Scientist: A phenylalanine sits on a strand of human Hikeshi, our target, in a site that also takes in helix and loop residues.

The target sequence is: MFGCLVAGRLVQTAAQQVAEDKFVFDLPDYESINHVVVFMLGTIPFPEGMGGSVYFSYPDSNGMPVWQLLGFVTNGKPSAIFKISGLKSGEGSQHPFGAMNIVRTPSVAQIGISVELLDSMAQQTPVGNAAVSSVDSFTQFTQKMLDNFYNFASSFAVSQAQMTPSPSEMFIPANVVLKWYENFQRRLAQNPLFW

The starting minibinder, 83 residues long, is: SPIQEEFEKLMERAEYNFEWAEKYYELGDKEYALLFFEFAARLFRKAAELAKKNNDPESYKEAIEYAEEAQKYAEEIQKELEK

In silico complex, binder last:
Amino acid sequence: MFGCLVAGRLVQTAAQQVAEDKFVFDLPDYESINHVVVFMLGTIPFPEGMGGSVYFSYPDSNGMPVWQLLGFVTNGKPSAIFKISGLKSGEGSQHPFGAMNIVRTPSVAQIGISVELLDSMAQQTPVGNAAVSSVDSFTQFTQKMLDNFYNFASSFAVSQAQMTPSPSEMFIPANVVLKWYENFQRRLAQNPLFW
Amino acid sequence: SPIQEEFEKLMERAEYNFEWAEKYYELGDKEYALLFFEFAARLFRKAAELAKKNNDPESYKEAIEYAEEAQKYAEEIQKELEK
Repeated sequence: MFGCLVAGRLVQTAAQQVAEDKFVFDLPDYESINHVVVFMLGTIPFPEGMGGSVYFSYPDSNGMPVWQLLGFVTNGKPSAIFKISGLKSGEGSQHPFGAMNIVRTPSVAQIGISVELLDSMAQQTPVGNAAVSSVDSFTQFTQKMLDNFYNFASSFAVSQAQMTPSPSEMFIPANVVLKWYENFQRRLAQNPLFW
Repeated sequence: SPIQEEFEKLMERAEYNFEWAEKYYELGDKEYALLFFEFAARLFRKAAELAKKNNDPESYKEAIEYAEEAQKYAEEIQKELEK
């Protein structure tokens, strides 16, 4: 149903379903995370009149979970980028995850997604500045990542006639993806916002 | 009355969503702007139904006019996104 992505980490696509309408992703070492992307997997939409409220949970100084509403995903906005680096001192939000006495490693936060009526979502208030406010942030990142990968990988293309009897096939050296990943990581480390 | 209190709460939430929709639009987040204008329209229409139940035609007219304005912005942004 949902995916969760943090830059430099493997995408998570196996949310823990804690209720029929509630899904959770674990975020270990959350203090090192600045942004998280939440998105819908596949082509199965929310039921008509419904969408997803996205929450971030972290343990407070007493080890008790503090939940904050980050924002929403819907059929009309199936992915969103949330800034979480400034949320540890924020006020908690009213939330639908009523788990009490959950044992949790102190350095692990959670992303919670609650499938809710749009009418109910309309009455909720996300914490300020949690969502990355520019519509172009995700689009720009994705487009630049795709352009960067295509340009880098295509510089290593080899003739298909040399590799197979079918001249319509193209091949690339096995290490091109790794080279691209290392170069992209280095550029991101130099300027986390180059994307 | 309880109906009047709920009407005022819905109007206030709808106005809040409308204002945030405008902010998201100015920041270039057209998808969130669209979503929040649609949220505002939903709440203004719910407020209008309460005003109708409360036999308050002035409040009904006000809520419907705001709902239609929010819907108009949402439709305009939808067209921009389809280009």

How do they meet?

Colleague: Every structure and shift in binding here comes from prediction, not measurement. The binder's second helix lies across that phenylalanine, Phe72, and the target helix around Ala122. Its first helix runs beside the target loop containing Thr125.

Scientist: What about changing the binder with Asn17His, Tyr24His and Leu43Ile?

Colleague: In the first helix, Asn17 hydrogen-bonds to the backbone of target Ala122, and Tyr24 grazes Ala131. In the second, Leu43 rests on target Ala122 and Gln123. Predicted binding is about the same, so the start remains the parent, the design we build on. His17 adds a bond to the target's Gln124 backbone, but losses elsewhere, including binder Glu31's salt bridge to target Lys77, may offset it.

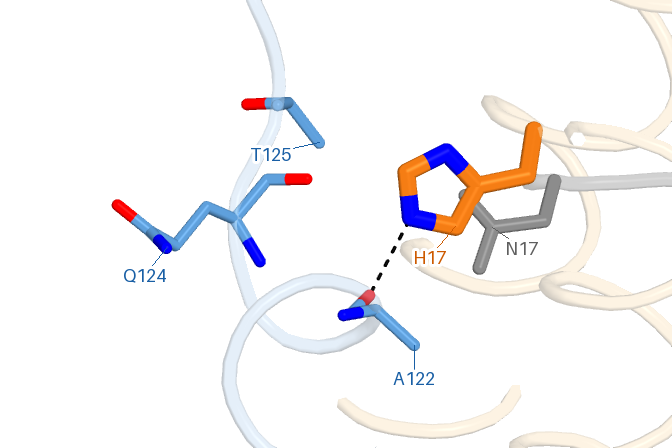
Asn17His is shown with the old side chain gray, the new one orange, and target Ala122, Gln124 and Thr125 blue. In every panel, a dashed line is a polar contact in that particular model; a bond that most other predictions lack is treated as absent in the text.

Scientist: And Asn17Tyr, Phe36Tyr and Leu43Ile?

Colleague: Asn17 and Leu43 both meet target Ala122, while Phe36, in the second helix, leans on target Phe72. This candidate has slightly weaker predicted binding. Tyr36 keeps the Phe72 contact. Tyr17 bonds to the target backbone at Gln124 instead of Ala122, possibly a poor trade, though no single change can be blamed.

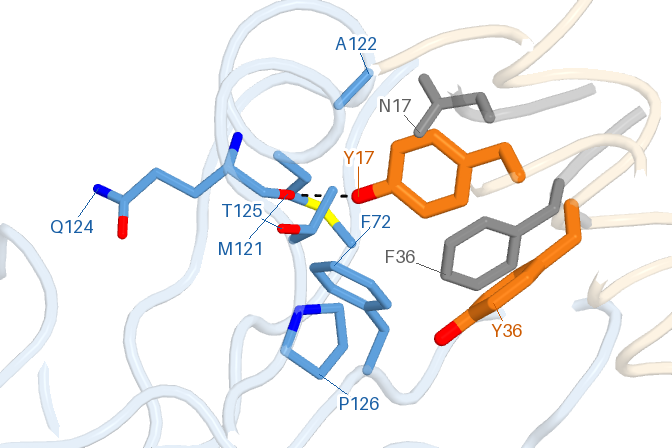
Asn17Tyr and Phe36Tyr appear with target Phe72, Ala122, Gln124 and Thr125.

Scientist: Suppose we combine Asn17His, Trp20Phe, Phe36Tyr and Leu43Ile.

Colleague: Trp20, in the first helix, has no lasting contact, and the others touch target Ala122, Gln123 and Phe72 as before. Predicted binding is stronger, and all four changes enter the parent. His17 bonds to the target backbone at Ala122 and Gln124, Phe20 covers Pro126 and Gly128, and Tyr36 spans target Phe72 and Pro126. Aromatic rings sit well against proline, which may help, but the credit belongs to the set.

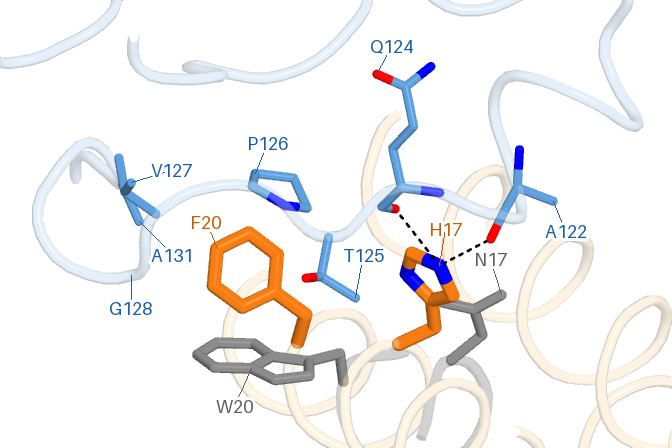
Asn17His and Trp20Phe are drawn beside target Ala122, Gln124, Pro126 and Gly128.

Scientist: What does Leu27Thr do?

Colleague: Leu27, late in the first helix, touches target Ser133. Predicted binding hardly moves, so leucine stays. Thr27 adds contact with target Val135 and bonds through its backbone to Ser134 and Val135. Such bonds may only replace those made with water.

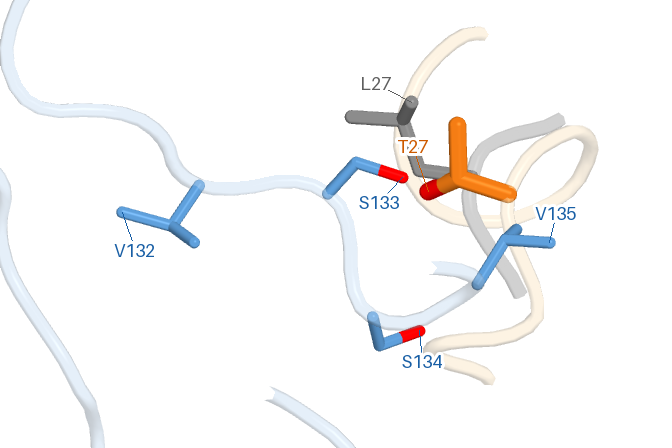
Leu27Thr is shown along target Val132 through Val135.

Scientist: And Lys30Pro?

Colleague: Lys30 begins the second helix and makes no regular contact with the target. Predicted binding comes out weaker. Proline makes none either, and neighbouring Glu31 stops resting against target Lys77. Perhaps the rigid ring shifts the start of the helix.

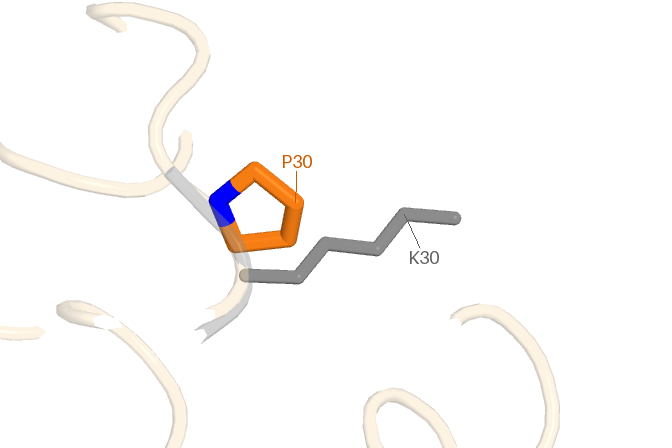
Lys30Pro appears with no target residue near enough to draw.

Scientist: How does Ile43Val fare?

Colleague: Ile43 sits against target Ala122. Valine gives slightly stronger predicted binding and is carried forward. It keeps that contact, and binder Arg42 now reaches Ala122 too. Removing a methyl group may let the helices settle together.

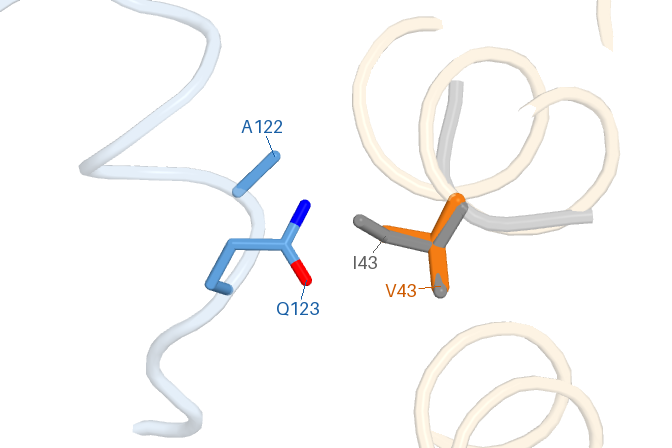
Ile43Val faces target Ala122 and Gln123.

Scientist: What about Leu10Met with Glu31Ala?

Colleague: Leu10, in the first helix, only brushes target Gln123, and Glu31 lies against target Gly76 and Lys77. Predicted binding is essentially unchanged, and the parent stands. Met10 finds no steady partner, while Ala31 still touches Lys77, suggesting that the acid group adds little here.

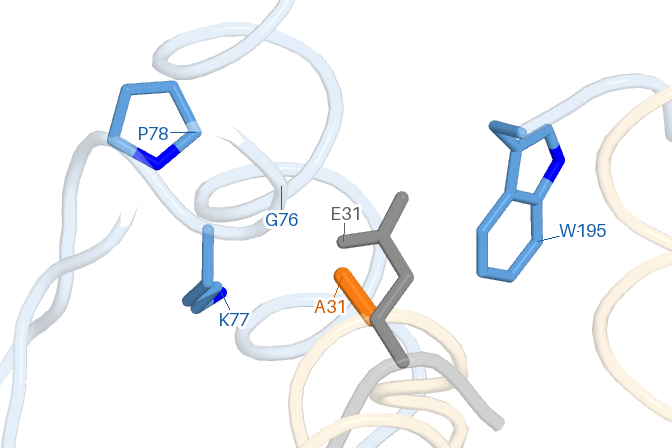
Glu31Ala is drawn near target Gly76, Lys77, Pro78 and Trp195.

Scientist: And Val43Ile with Glu49Gln?

Colleague: Val43 touches target Ala122, whereas Glu49, further along the second helix, is outside the interface. The pair weakens predicted binding. Gln49 remains uninvolved and Ile43 still meets Ala122, but binder Arg42 loses it, consistent with a preference for valine.

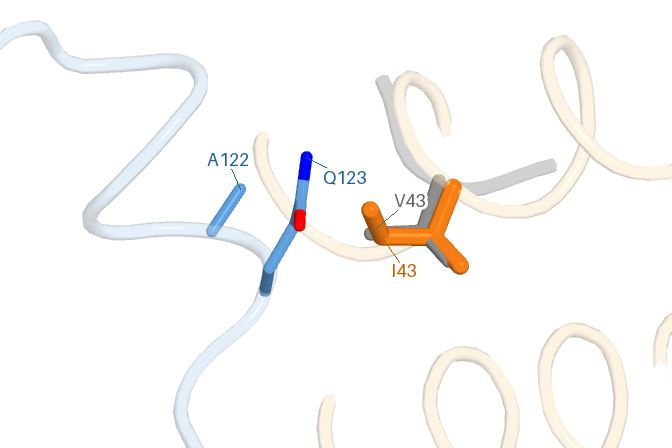
Val43Ile is shown opposite target Ala122 and Gln123.

Scientist: Take Phe20Trp, Leu35Met and Val43Ile together.

Colleague: Phe20 covers target Pro126 and Gly128, Leu35 in the second helix nestles against target Phe72 and Thr74, and Val43 meets Ala122. Predicted binding is far weaker. Trp20 touches target Ala131 instead, Met35 keeps leucine's partners, and Ile43 adds Gln123, while binder Phe39 loses target Leu118. The new shapes may jointly unsettle the central packing.

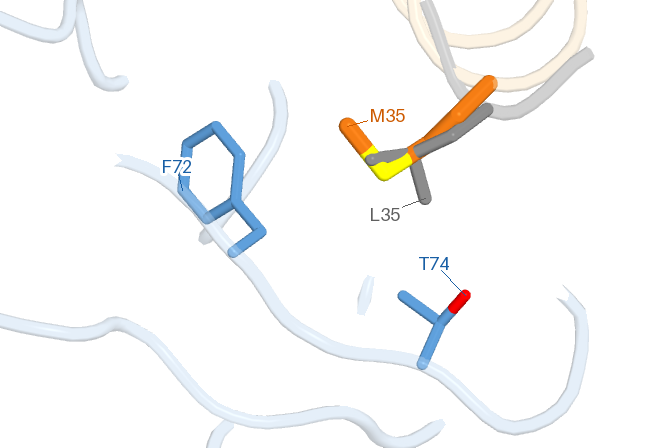
Leu35Met appears beside target Phe72 and Thr74.

Scientist: What of Lys23Leu with Val43Ile?

Colleague: Lys23, in the first helix, skims target Ala131, and Val43 is on Ala122. Binding is predicted to be weaker. Leu23 also only skims, and despite new backbone bonds to target Ser134, binder Arg42 again loses Ala122. Isoleucine is a plausible cause.

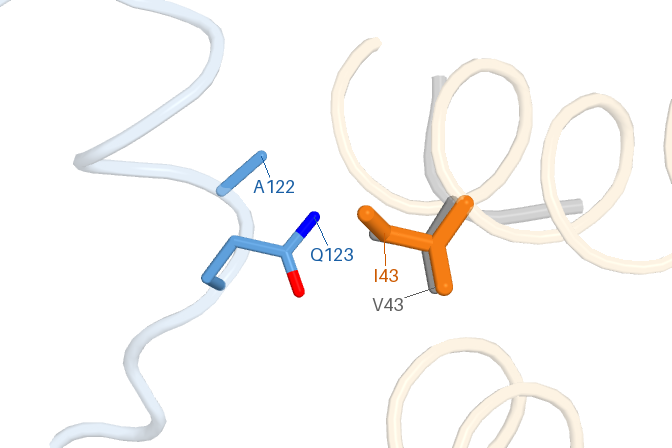
Val43Ile is drawn with target Ala122 and Gln123.

Scientist: And Phe20Trp with Lys46Arg?

Colleague: Phe20 lies over target Pro126 and Gly128, and Lys46, in the second helix, scarcely reaches Gln123. Predicted binding becomes slightly stronger, making this the parent. Trp20 covers target Gly128 and Ala131, while Arg46 lies along Gln123 and hydrogen-bonds to it. Arginine's long, donor-rich side chain suits that amide, though either change could contribute. Tryptophan alone thus seems unlikely to explain the earlier large drop.

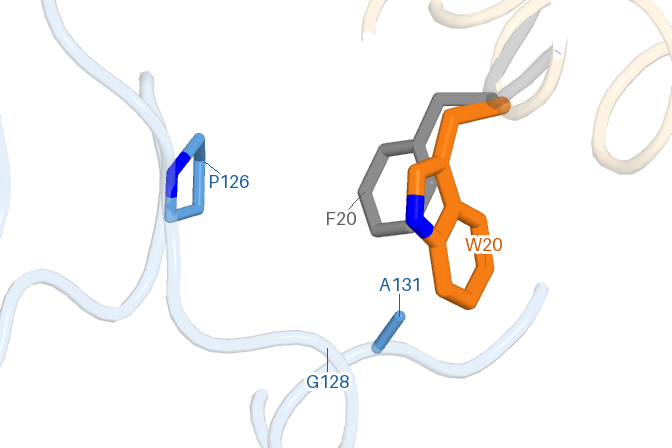
Phe20Trp is shown by target Pro126, Gly128 and Ala131.

Scientist: How about Trp20Ile, Val43Ile and Arg46Lys?

Colleague: Trp20 contacts target Gly128 and Ala131, Val43 contacts Ala122, and Arg46 holds Gln123. The result is weaker predicted binding. Ile20 has no stable contact, Lys46 lacks the hydrogen bond, and binder Tyr32 no longer packs against target Phe72. These losses probably add up.

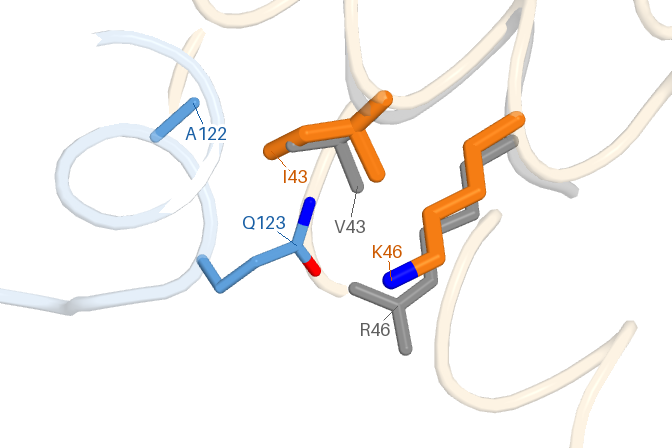
Val43Ile and Arg46Lys appear with target Ala122 and Gln123.

Scientist: What does Tyr16Trp do?

Colleague: Tyr16, in the first helix, rests on target Thr125 and bonds to the Pro126 backbone. Predicted binding is probably weaker, so the parent stays. Trp16 touches both residues but lacks that bond, and binder Trp20 loses target Gly128, which may outweigh the broader ring.

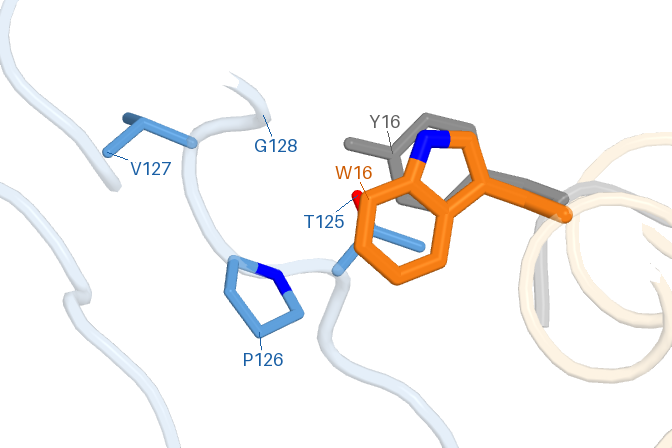
Tyr16Trp is drawn along target Thr125 through Gly128.

Scientist: And Tyr16Trp with Leu27Trp?

Colleague: Tyr16 has those same contacts, while Leu27 in this parent only grazes target Asp136. This candidate shows stronger predicted binding, and both changes are kept. Trp16 again meets target Thr125 and Pro126, and Trp27 spreads over Ala131, Val132 and Ser133. Since Tyr16Trp alone does not help, the gain likely comes from Trp27 covering the loop, by itself or in concert with Trp16.

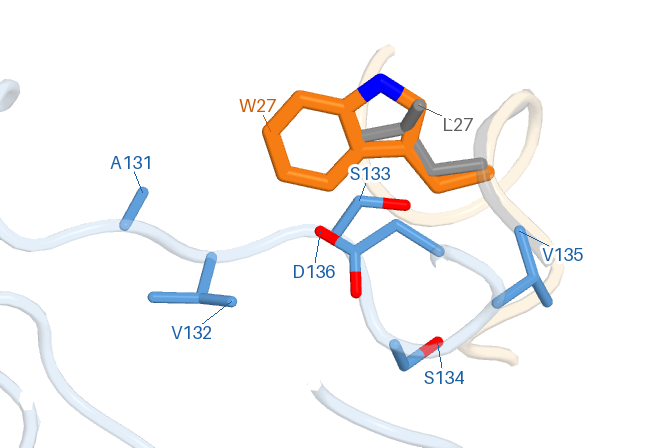
Leu27Trp is shown beside target Ala131 through Asp136.

Scientist: Consider Lys23Arg, Lys30Glu and Arg46Lys.

Colleague: Neither lysine holds a target contact, whereas Arg46 bonds to target Gln123. Predicted binding ends up slightly weaker. Arg23 and Glu30 find no partners, and Lys46 hardly reaches Gln123, so the lost bond is the likeliest explanation.

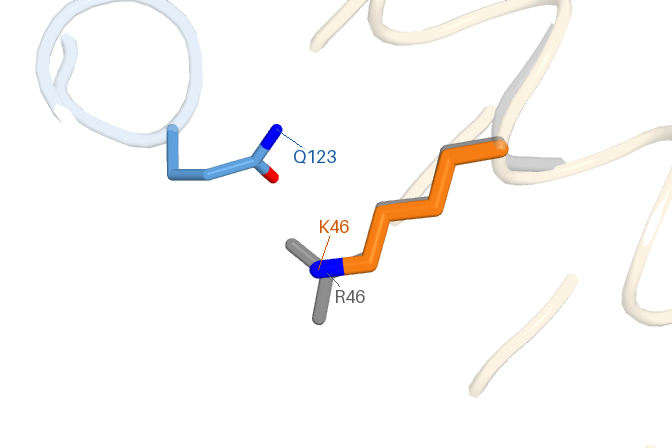
Arg46Lys appears next to target Gln123.

Scientist: What about Leu35Thr?

Colleague: Leu35 fits against target Phe72 and Thr74. Threonine makes predicted binding weaker. It only brushes target Thr74 and Lys77, and is probably too short and polar to cover the phenylalanine ring.

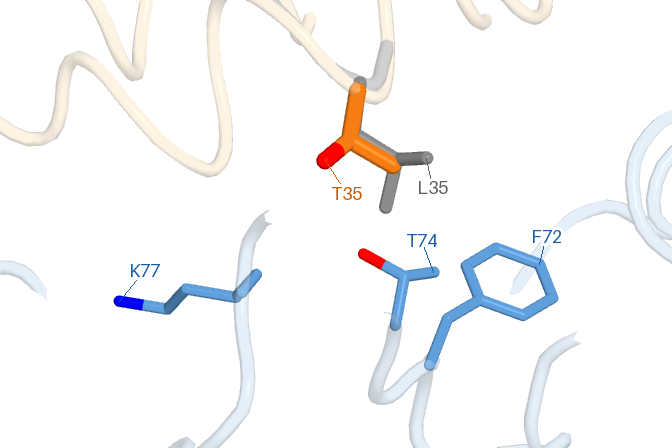
Leu35Thr is drawn with target Phe72, Thr74 and Lys77.

Scientist: And Phe39Leu?

Colleague: Phe39, in the second helix, sits among target Phe72, Leu118, Met121 and Ala122. Predicted binding is much weaker. The binder can no longer be placed reliably, so its new contacts cannot be trusted. Leucine presumably cannot fill the hydrophobic space between strand and helix as the ring does.

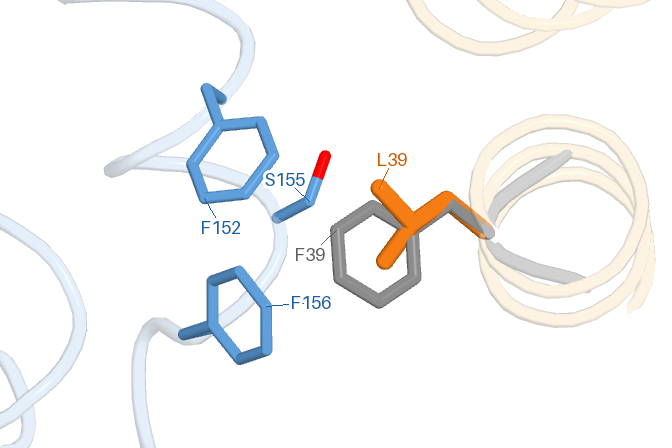
Phe39Leu is shown with the old binder overlaid on the new pose, near target Phe152, Ser155 and Phe156.

Scientist: Which design is best overall?

Colleague: The parent that gains Trp16 and Trp27. It differs from the start by Tyr16Trp, Asn17His, Leu27Trp, Phe36Tyr, Leu43Val and Lys46Arg, with position 20 back at tryptophan. Its predicted binding is far stronger than the start's, and its interface is confidently modelled.

Its sequence is: SPIQEEFEKLMERAEWHFEWAEKYYEWGDKEYALLYFEFAARVFRRAAELAKKNNDPESYKEAIEYAEEAQKYAEEIQKELEK

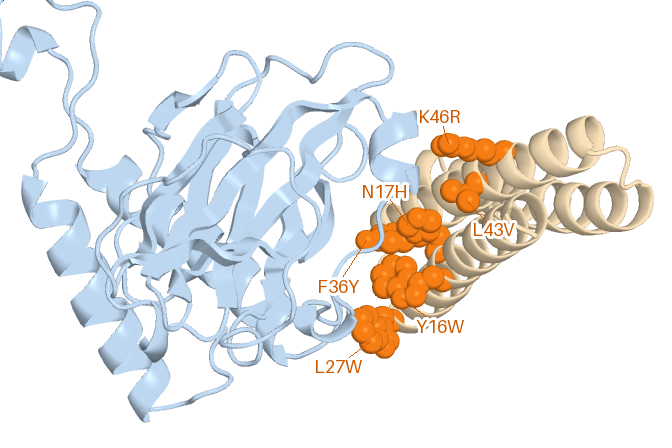
The whole final complex has the target pale blue, the binder pale orange, and side chains that differ from the start as orange spheres.

Scientist: So what does this target want from a binder?

Colleague: The predictions favor a hydrophobic centre around target Phe72, made of the binder's Phe39, Leu35 and aromatic rings at 32 and 36. Against the target helix, they favor a compact valine at 43 on Ala122 and arginine at 46 bonding to Gln123. Along the target's Thr125 to Ser133, they favor broad rings at binder positions 16, 20 and 27, with tryptophan at 16 supported only alongside Trp27, and His17 bonding to the nearby backbone. Salt bridges from binder Asp29 to target Lys77 and binder Arg42 to target Asp119 flank the centre, though their worth is untested.

The predictions argue most directly against shrinking Phe39, a small polar residue at 35, proline at 30 and isoleucine in place of Val43. From combined changes, they also discourage giving up the ring at 20 or the arginine at 46.